Changing an antibody Fv against a DUF1971 protein

The target is a DUF1971 domain-containing protein from Alphaproteobacteria.

Target sequence: MLNTFPNNLVRYSETSVFNEDTVPEGLQRNHKTKPGVWAKAVVTRGSIDYILEDTPEDVLRVDAGNFALIEPEVPHHVRVTGEVTFQLEFYRAQNT

Starting Fv, with heavy (HC) and light (LC) chains each numbered sequentially: VH: QVQLVQSGAEVKKPGASVKVSCKASGYNFAKYTLHWVRQAPGQRLEWMGDIEVDIFAVGYNQKFKGRVTITRDTSASTAYMELSSLRSEDTAVYYCARDDDDYIDSWGQGTLVTVSS VL: DIVMTQSPLSLPVTPGEPASISCRSRQSLYAYNGNNVLAWYLQKPGQSPQLLIYKASEKASGVPDRFSGSGSGTDFTLKISRVEAEDVGVYYCFQDFYFPATFGGGTKLEIK

Backbone model:
Amino acid sequence: MLNTFPNNLVRYSETSVFNEDTVPEGLQRNHKTKPGVWAKAVVTRGSIDYILEDTPEDVLRVDAGNFALIEPEVPHHVRVTGEVTFQLEFYRAQNT
Amino acid sequence: QVQLVQSGAEVKKPGASVKVSCKASGYNFAKYTLHWVRQAPGQRLEWMGDIEVDIFAVGYNQKFKGRVTITRDTSASTAYMELSSLRSEDTAVYYCARDDDDYIDSWGQGTLVTVSS
Amino acid sequence: DIVMTQSPLSLPVTPGEPASISCRSRQSLYAYNGNNVLAWYLQKPGQSPQLLIYKASEKASGVPDRFSGSGSGTDFTLKISRVEAEDVGVYYCFQDFYFPATFGGGTKLEIK
Repeated sequence: MLNTFPNNLVRYSETSVFNEDTVPEGLQRNHKTKPGVWAKAVVTRGSIDYILEDTPEDVLRVDAGNFALIEPEVPHHVRVTGEVTFQLEFYRAQNT
Repeated sequence: QVQLVQSGAEVKKPGASVKVSCKASGYNFAKYTLHWVRQAPGQRLEWMGDIEVDIFAVGYNQKFKGRVTITRDTSASTAYMELSSLRSEDTAVYYCARDDDDYIDSWGQGTLVTVSS
Repeated sequence: DIVMTQSPLSLPVTPGEPASISCRSRQSLYAYNGNNVLAWYLQKPGQSPQLLIYKASEKASGVPDRFSGSGSGTDFTLKISRVEAEDVGVYYCFQDFYFPATFGGGTKLEIK
């Protein structure tokens, strides 16, 4: 596992809660976060597939009660195939 | 050509609100983050917040907690910044600016907001 | 907030002479991808800021070769090899690696 996960991350932003009808197109195709920005795709109902663009065959299925960790600058997308409820939470390092 | 064209100057009284618009052209508006930055007379640039347009993810500088609201209308390629409960200290030029891969590469022309009694 | 300290605050320069502007970040701006998340902007009198340098050392498109950026971690430098009259304005360093994003206090470059 990565040693790039800083121990001073703070949640600074979040999206609205998405369902299968409201998932933005930008999340469903080649998306990445800025340098220094981590995210969690937090699922509360149903599931999502989290797919890295560099290894599209390695699909991570994220079920309710779990999250996908989104590392800075890593190209990815989310795939939704059924009913779902999820939200993105955004984190950055804070002053130490 | 990337362009960010902002709404015109405003004169407001203390306690009022102001909403500044920023119309984007020359690029795919939805794919980029926009920043809002202000500059009081003789002062440094001050970051207010940003918006990742397509997913409507907004980060606010806690200094402006509860007074700033950043929104967008993707179909109009336009972002908005609303600042409420204005004080004289809020007199500044307000800029929108496009972020390309963690640096700002294009700035709007600025909108002067004057708050006076 | 991450304090970005610039020096000098004011920099009078004779045309044709070099100039050097320092920016110090309280915390390292060295990202996990190997880049320093630090940009330099010039705000000419009466204008919006314009990008000069990104990733600490990369010149933005259209920026003259006399401008260069260097440094890593917490200490960064913008250099102008030979100052011209058009270089007058306020120079800002900027970070968007830590929340909230912050600018340096600015360095006003003036022709002497």

All structures here are computer models, and the binding effects are predicted from their interfaces, not measured.

Q: HC Ile55, in CDR-H2, rests against the target's Thr15, Pro24, Leu27 and Phe90. Would the HC I55L variant be predicted to bind less well than the starting design?

A: No, it is predicted to bind better, and it becomes the parent. Leucine meets the same residues, so its different branching probably fits this largely nonpolar patch more comfortably.

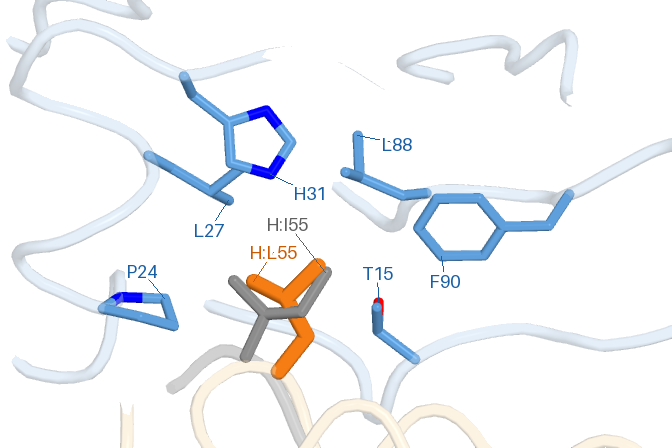
HC I55L near target Thr15, Pro24, Leu27 and Phe90, with the old side chain gray, the new one orange and target residues blue. Throughout, dashed lines are the polar contacts of just the one model drawn; some don't hold up in repeat predictions, and the text doesn't count them.

Q: LC Asn33, in CDR-L1, lies against target Glu73 and hydrogen-bonds to it. True or false: LC N33G strengthens predicted binding.

A: False; predicted binding is essentially unchanged, and the parent stays. Glycine makes no lasting target contact, which suggests that this hydrogen bond contributes little.

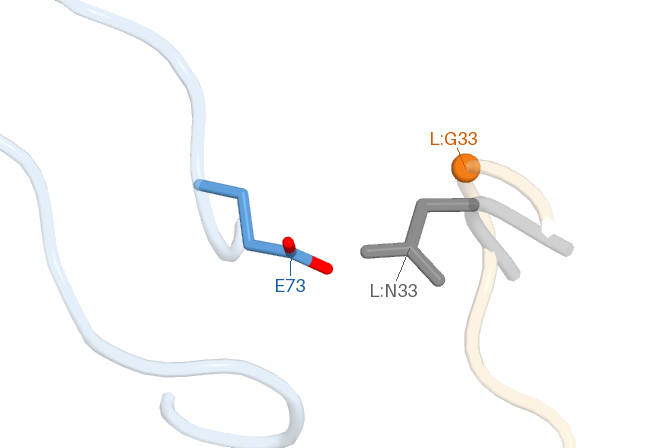
LC N33G beside target Glu73.

Q: HC Leu55 sits on the nonpolar patch, HC Gly59 grazes target Tyr12 and Ser13, and LC Asp96, in CDR-L3, forms salt bridges with target Lys34 and Arg92. Might you tell me whether HC L55D/G59T with LC D96F makes a weaker binder in the model?

A: Yes, a far weaker predicted binder, so the parent stays. The complex cannot be modelled reliably. Putting charge on a nonpolar patch and removing salt bridges are both plausible causes, but these changes cannot be separated.

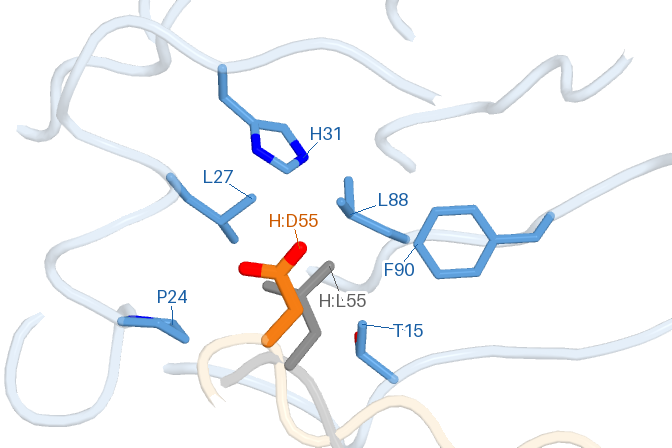
HC L55D near target Thr15, Pro24, Leu27 and Phe90.

Q: HC Leu55 contacts target Thr15, Pro24, Leu27 and Phe90. Does HC L55M make the modelled association less stable?

A: No, predicted stability is about the same, and leucine stays. Methionine keeps target Thr15 and Phe90, trades Pro24 and Leu27 for Phe18, His31 and Leu88, and makes a backbone hydrogen bond with Ser16. HC Ala57 also reaches target Thr15. A flexible nonpolar chain apparently finds an equivalent fit.

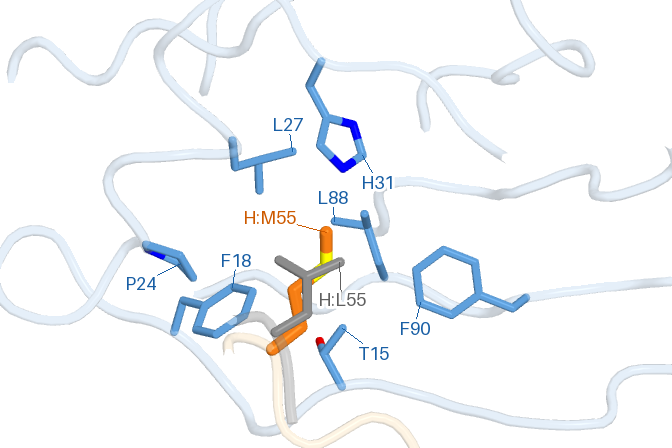
HC L55M among target Thr15, Phe18, Pro24, Leu27, His31, Leu88 and Phe90.

Q: HC Phe56 skims target residues Glu14 to Ser16, and the HC Val58 backbone hydrogen-bonds to target Ser13. LC Phe99 leans on target Tyr12 and Arg92, and pairs backbones with Ala93. Would HC F56V/V58I with LC F99L be expected to bind less well than the parent?

A: No, about as well in the prediction, so the parent stays. HC Val56 remains peripheral, while HC Ile58 and LC Leu99 preserve the old contacts, perhaps because backbone bonds tolerate similar side chains. Elsewhere, polar links appear to target His31, Lys32 and Arg92, while some packing against Pro35 and Glu73 is lost.

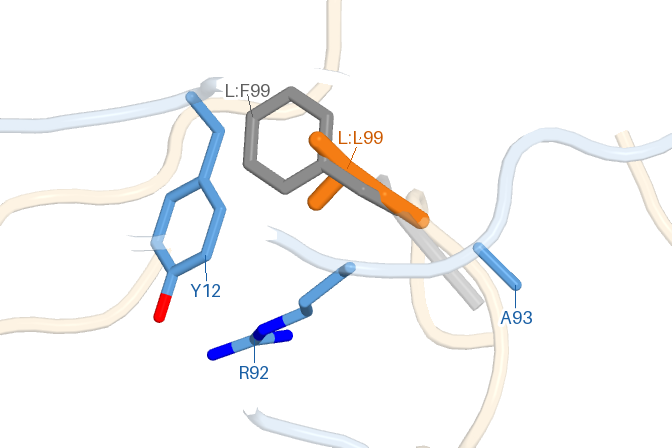
LC F99L near target Tyr12, Arg92 and Ala93.

Q: HC Asp102, in CDR-H3, touches target Pro35 and lies near the like-charged Glu73. True or false: HC D102K strengthens predicted binding.

A: False; computed binding hardly moves, and the parent stays. Lysine only brushes target Lys34, and LC Asn33 loses its packing against target Glu73. Any relief from repulsion may be offset by lost contact.

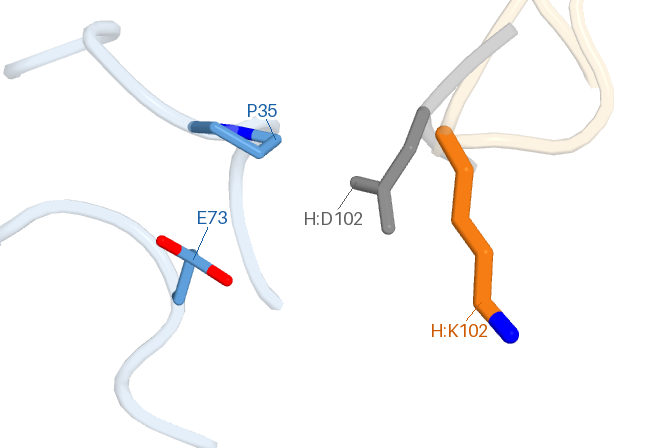
HC D102K near target Pro35 and Glu73.

Q: HC Asp102 still sits by target Pro35 and Glu73. I was wondering whether HC D102N makes this a weaker predicted binder.

A: Not weaker, just equivalent in the model, so aspartate stays. Asparagine keeps the contact with target Pro35 and drops the charge, suggesting that the repulsion costs little.

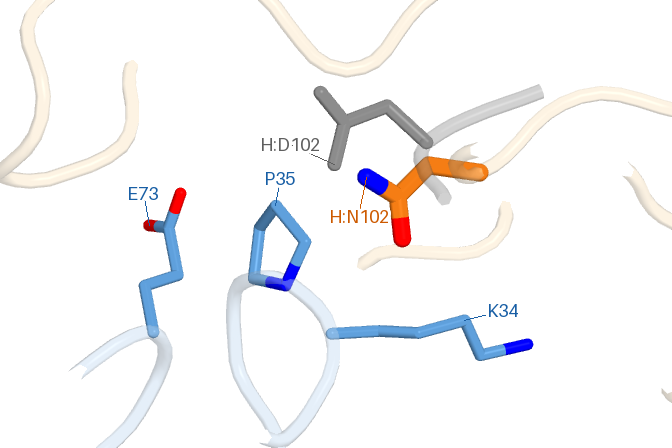
HC D102N near target Lys34, Pro35 and Glu73.

Q: HC Ala57, in CDR-H2, nestles against target Phe90. Does HC A57V make the modelled association less stable?

A: Yes, the predicted association becomes less stable, and the parent stays. No dependable arrangement of the complex emerges, so contacts cannot explain why valine fares worse in this parent.

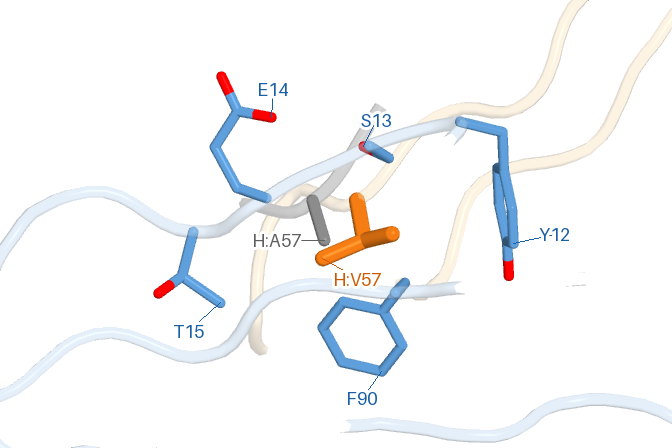
HC A57V near target Tyr12, Ser13, Glu14, Thr15 and Phe90.

Q: HC His35, in CDR-H1, grazes target Lys34, HC Leu55 covers the nonpolar patch, and HC Phe56 skims its edge. Would the HC H35P/L55R/F56I variant be predicted to bind less well than the parent?

A: Yes, far less well by prediction, and it is dropped. Its placement on the target is uncertain. Arginine may suit the patch poorly and proline may distort the binder's backbone, but no change is tested alone.

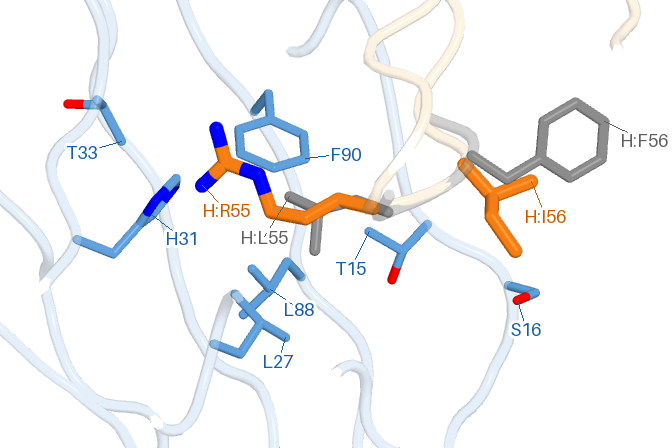
HC L55R/F56I near target Thr15, Ser16, Leu27 and Phe90.

Q: HC Asp54, in CDR-H2, hydrogen-bonds to the backbone of target Gly26. True or false: HC D54E strengthens predicted binding.

A: True, modelled binding improves, and this variant becomes the parent. Glutamate keeps the bond and also lies against target Pro24. Its extra methylene probably adds nonpolar contact while the acid stays within reach of the helix backbone.

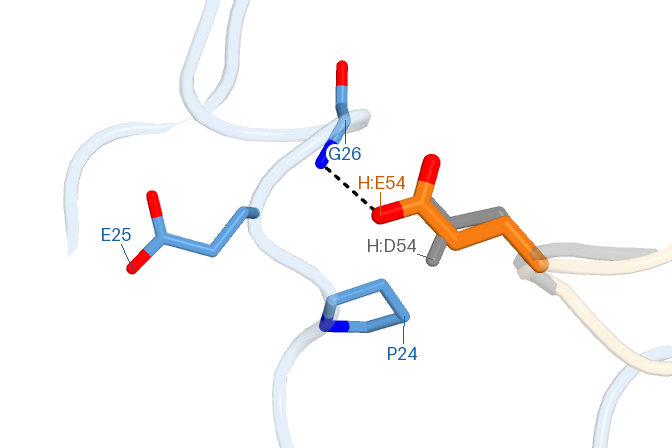
HC D54E beside target Pro24, Glu25 and Gly26.

Q: LC Phe97, in CDR-L3, lies over target Pro35 and Gly36. Might you tell me whether LC F97Y makes a weaker binder in the model?

A: Not weaker, just equivalent as predicted, so phenylalanine stays. Tyrosine covers the same residues, suggesting that the ring does the work and the hydroxyl adds little.

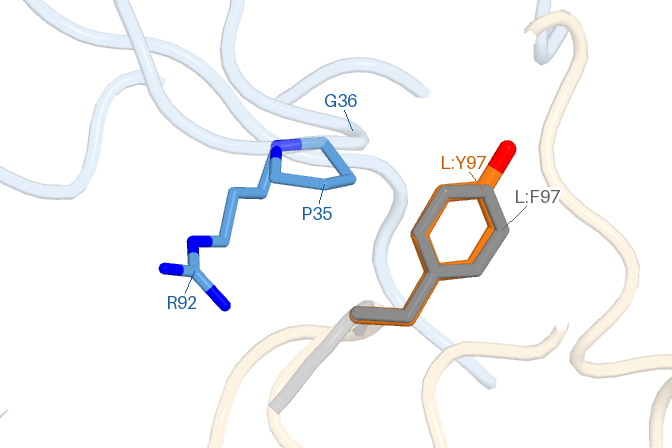
LC F97Y near target Pro35, Gly36 and Arg92.

Q: HC Ala57 still touches target Phe90. Does HC A57K make the modelled association less stable?

A: Yes, predicted stability falls sharply, and the parent stays. The model gives no trustworthy docking, but a long, charged side chain is plausibly hard to accommodate against this aromatic surface.

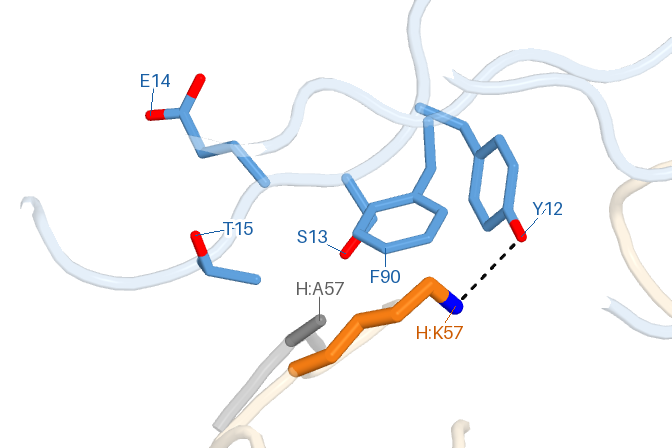
HC A57K near target Tyr12, Ser13, Glu14, Thr15 and Phe90.

Q: LC Tyr98, in CDR-L3, rests on target Ala93. Would the LC Y98W variant be expected to bind less well than the parent?

A: Yes, it is predicted to bind less well, and it is dropped. Tryptophan still meets target Ala93, but LC Val37 loses contact with target Pro35. The larger ring may disturb how the light chain sits.

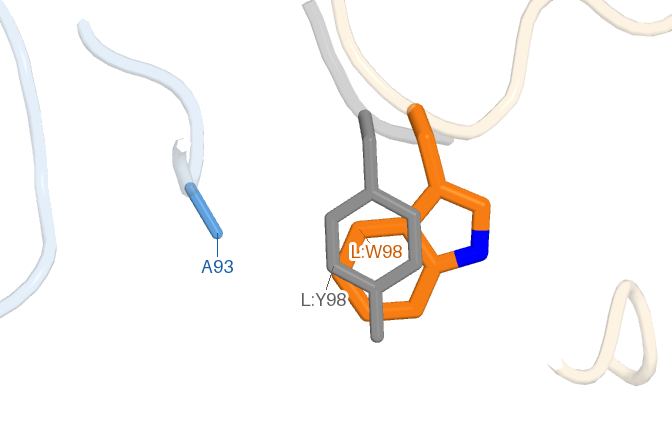
LC Y98W beside target Ala93.

Q: The LC Phe97 ring covers target Pro35 and Gly36. True or false: LC F97Q strengthens predicted binding.

A: False; predicted binding gets weaker, and the parent stays. Glutamine only skirts target Gly36, Arg92 and Ala93, although LC Tyr32 gains contact with target Trp38. Together with the tyrosine result, this suggests that the proline and glycine surface prefers a flat ring.

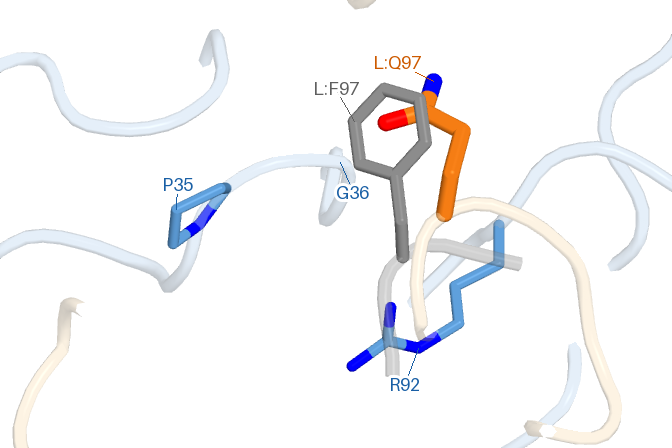
LC F97Q near target Pro35, Gly36 and Arg92.

Q: HC Asp50, in CDR-H2, makes only glancing contact with target Lys34. I was wondering whether HC D50E makes this a weaker predicted binder.

A: Not weaker; stronger, in fact, in the model, and it becomes the parent. Glutamate forms a salt bridge with target Arg92, probably because the longer chain brings the charge within easier reach.

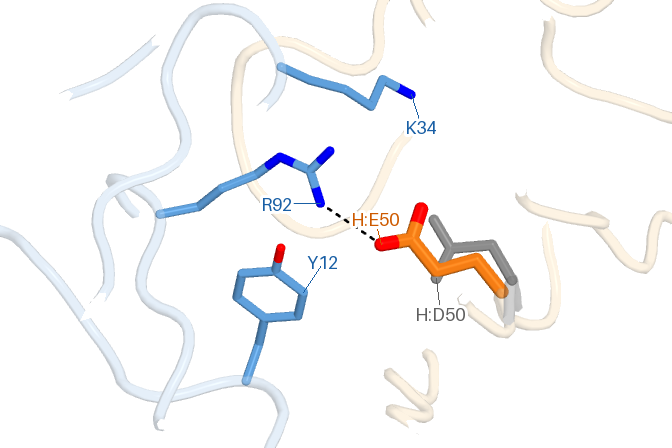
HC D50E near target Tyr12, Lys34 and Arg92.

Q: LC Ala31, in CDR-L1, lightly brushes target Pro35 and Glu73. Does LC A31S make the modelled association less stable?

A: No, predicted stability is about the same, and alanine stays. Serine is just as marginal, and its hydroxyl apparently finds no useful partner.

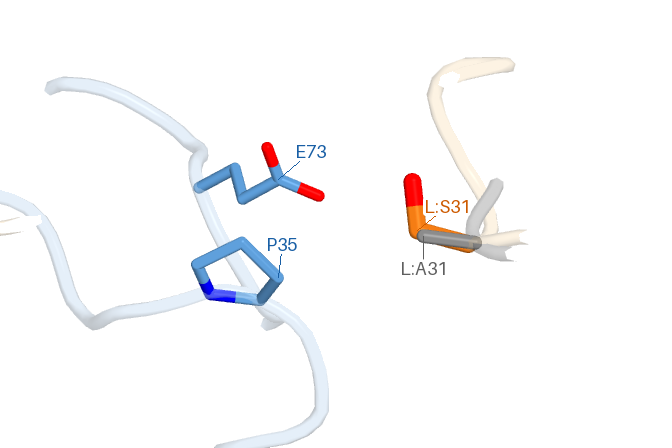
LC A31S near target Pro35 and Glu73.

Q: HC Ala57 touches target Phe90, HC Asp99 in CDR-H3 forms a salt bridge with target Lys34, and LC Tyr98 rests on target Ala93. Would HC A57V/D99E with LC Y98L be predicted to bind less well than the parent?

A: No, it is predicted to bind better, and all three changes are kept. HC Val57 meets target Phe90, HC Glu99 keeps the bridge while also lying along target Lys34, and LC Leu98 contacts target Asn95 instead of Ala93.

Target Lys34 also gains a bridge from HC Glu50 and contact with HC Asp102, which again sits near target Glu73. Meanwhile HC Leu55 loses target Thr15 and Phe90, and LC Asp1 loses its backbone bond to target Asn95. Closer engagement of Lys34 may explain the gain, but no single change can take credit. A57V was unfavorable alone in an earlier parent, so its effect may depend on context.

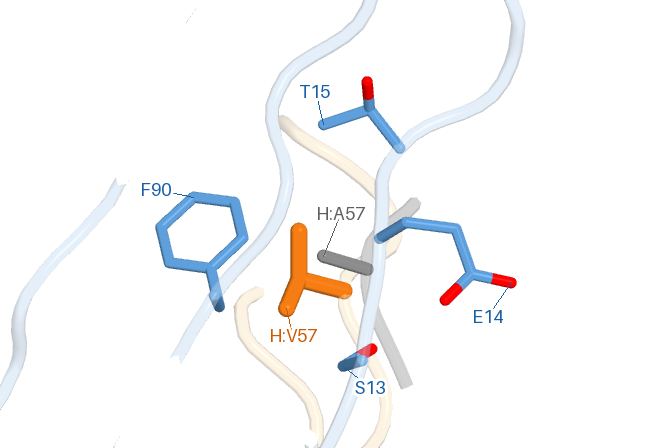
HC A57V near target Ser13, Glu14, Thr15 and Phe90.

This last variant is the best overall, with a confidently modelled interface and far better predicted binding than the start. It carries HC D50E/D54E/I55L/A57V/D99E and LC Y98L.

Final sequence: VH: QVQLVQSGAEVKKPGASVKVSCKASGYNFAKYTLHWVRQAPGQRLEWMGEIEVELFVVGYNQKFKGRVTITRDTSASTAYMELSSLRSEDTAVYYCAREDDDYIDSWGQGTLVTVSS VL: DIVMTQSPLSLPVTPGEPASISCRSRQSLYAYNGNNVLAWYLQKPGQSPQLLIYKASEKASGVPDRFSGSGSGTDFTLKISRVEAEDVGVYYCFQDFLFPATFGGGTKLEIK

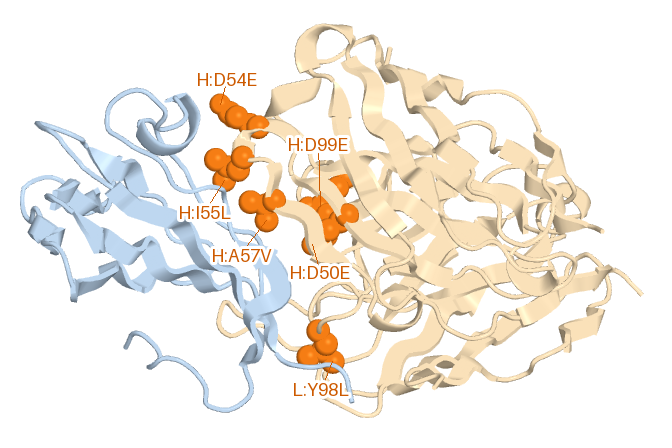
The whole final complex, with the target pale blue, the binder pale orange and side chains that differ from the start as orange spheres.

The predictions favor acidic side chains around target Lys34 and Arg92, supplied by HC Glu50, HC Glu99 and LC Asp96. Glutamate outperforms aspartate at HC 50, and also at HC 54 beside target Gly26. They favor leucine or methionine at HC 55 and a small nonpolar residue at HC 57, covering the patch around target Pro24, Leu27 and Phe90. LC 97 does best with an aromatic ring over target Pro35 and Gly36. Backbone bonds from HC 58 to target Ser13 and from LC 99 to target Ala93 persist with similar nonpolar side chains.

The models argue against lysine at HC 57, glutamine at LC 97 and tryptophan at LC 98. Charge at HC 55 is also suspect, though it appears only alongside other changes. The changes tried near target Glu73, at LC 31, LC 33 and HC 102, offer no predicted gain.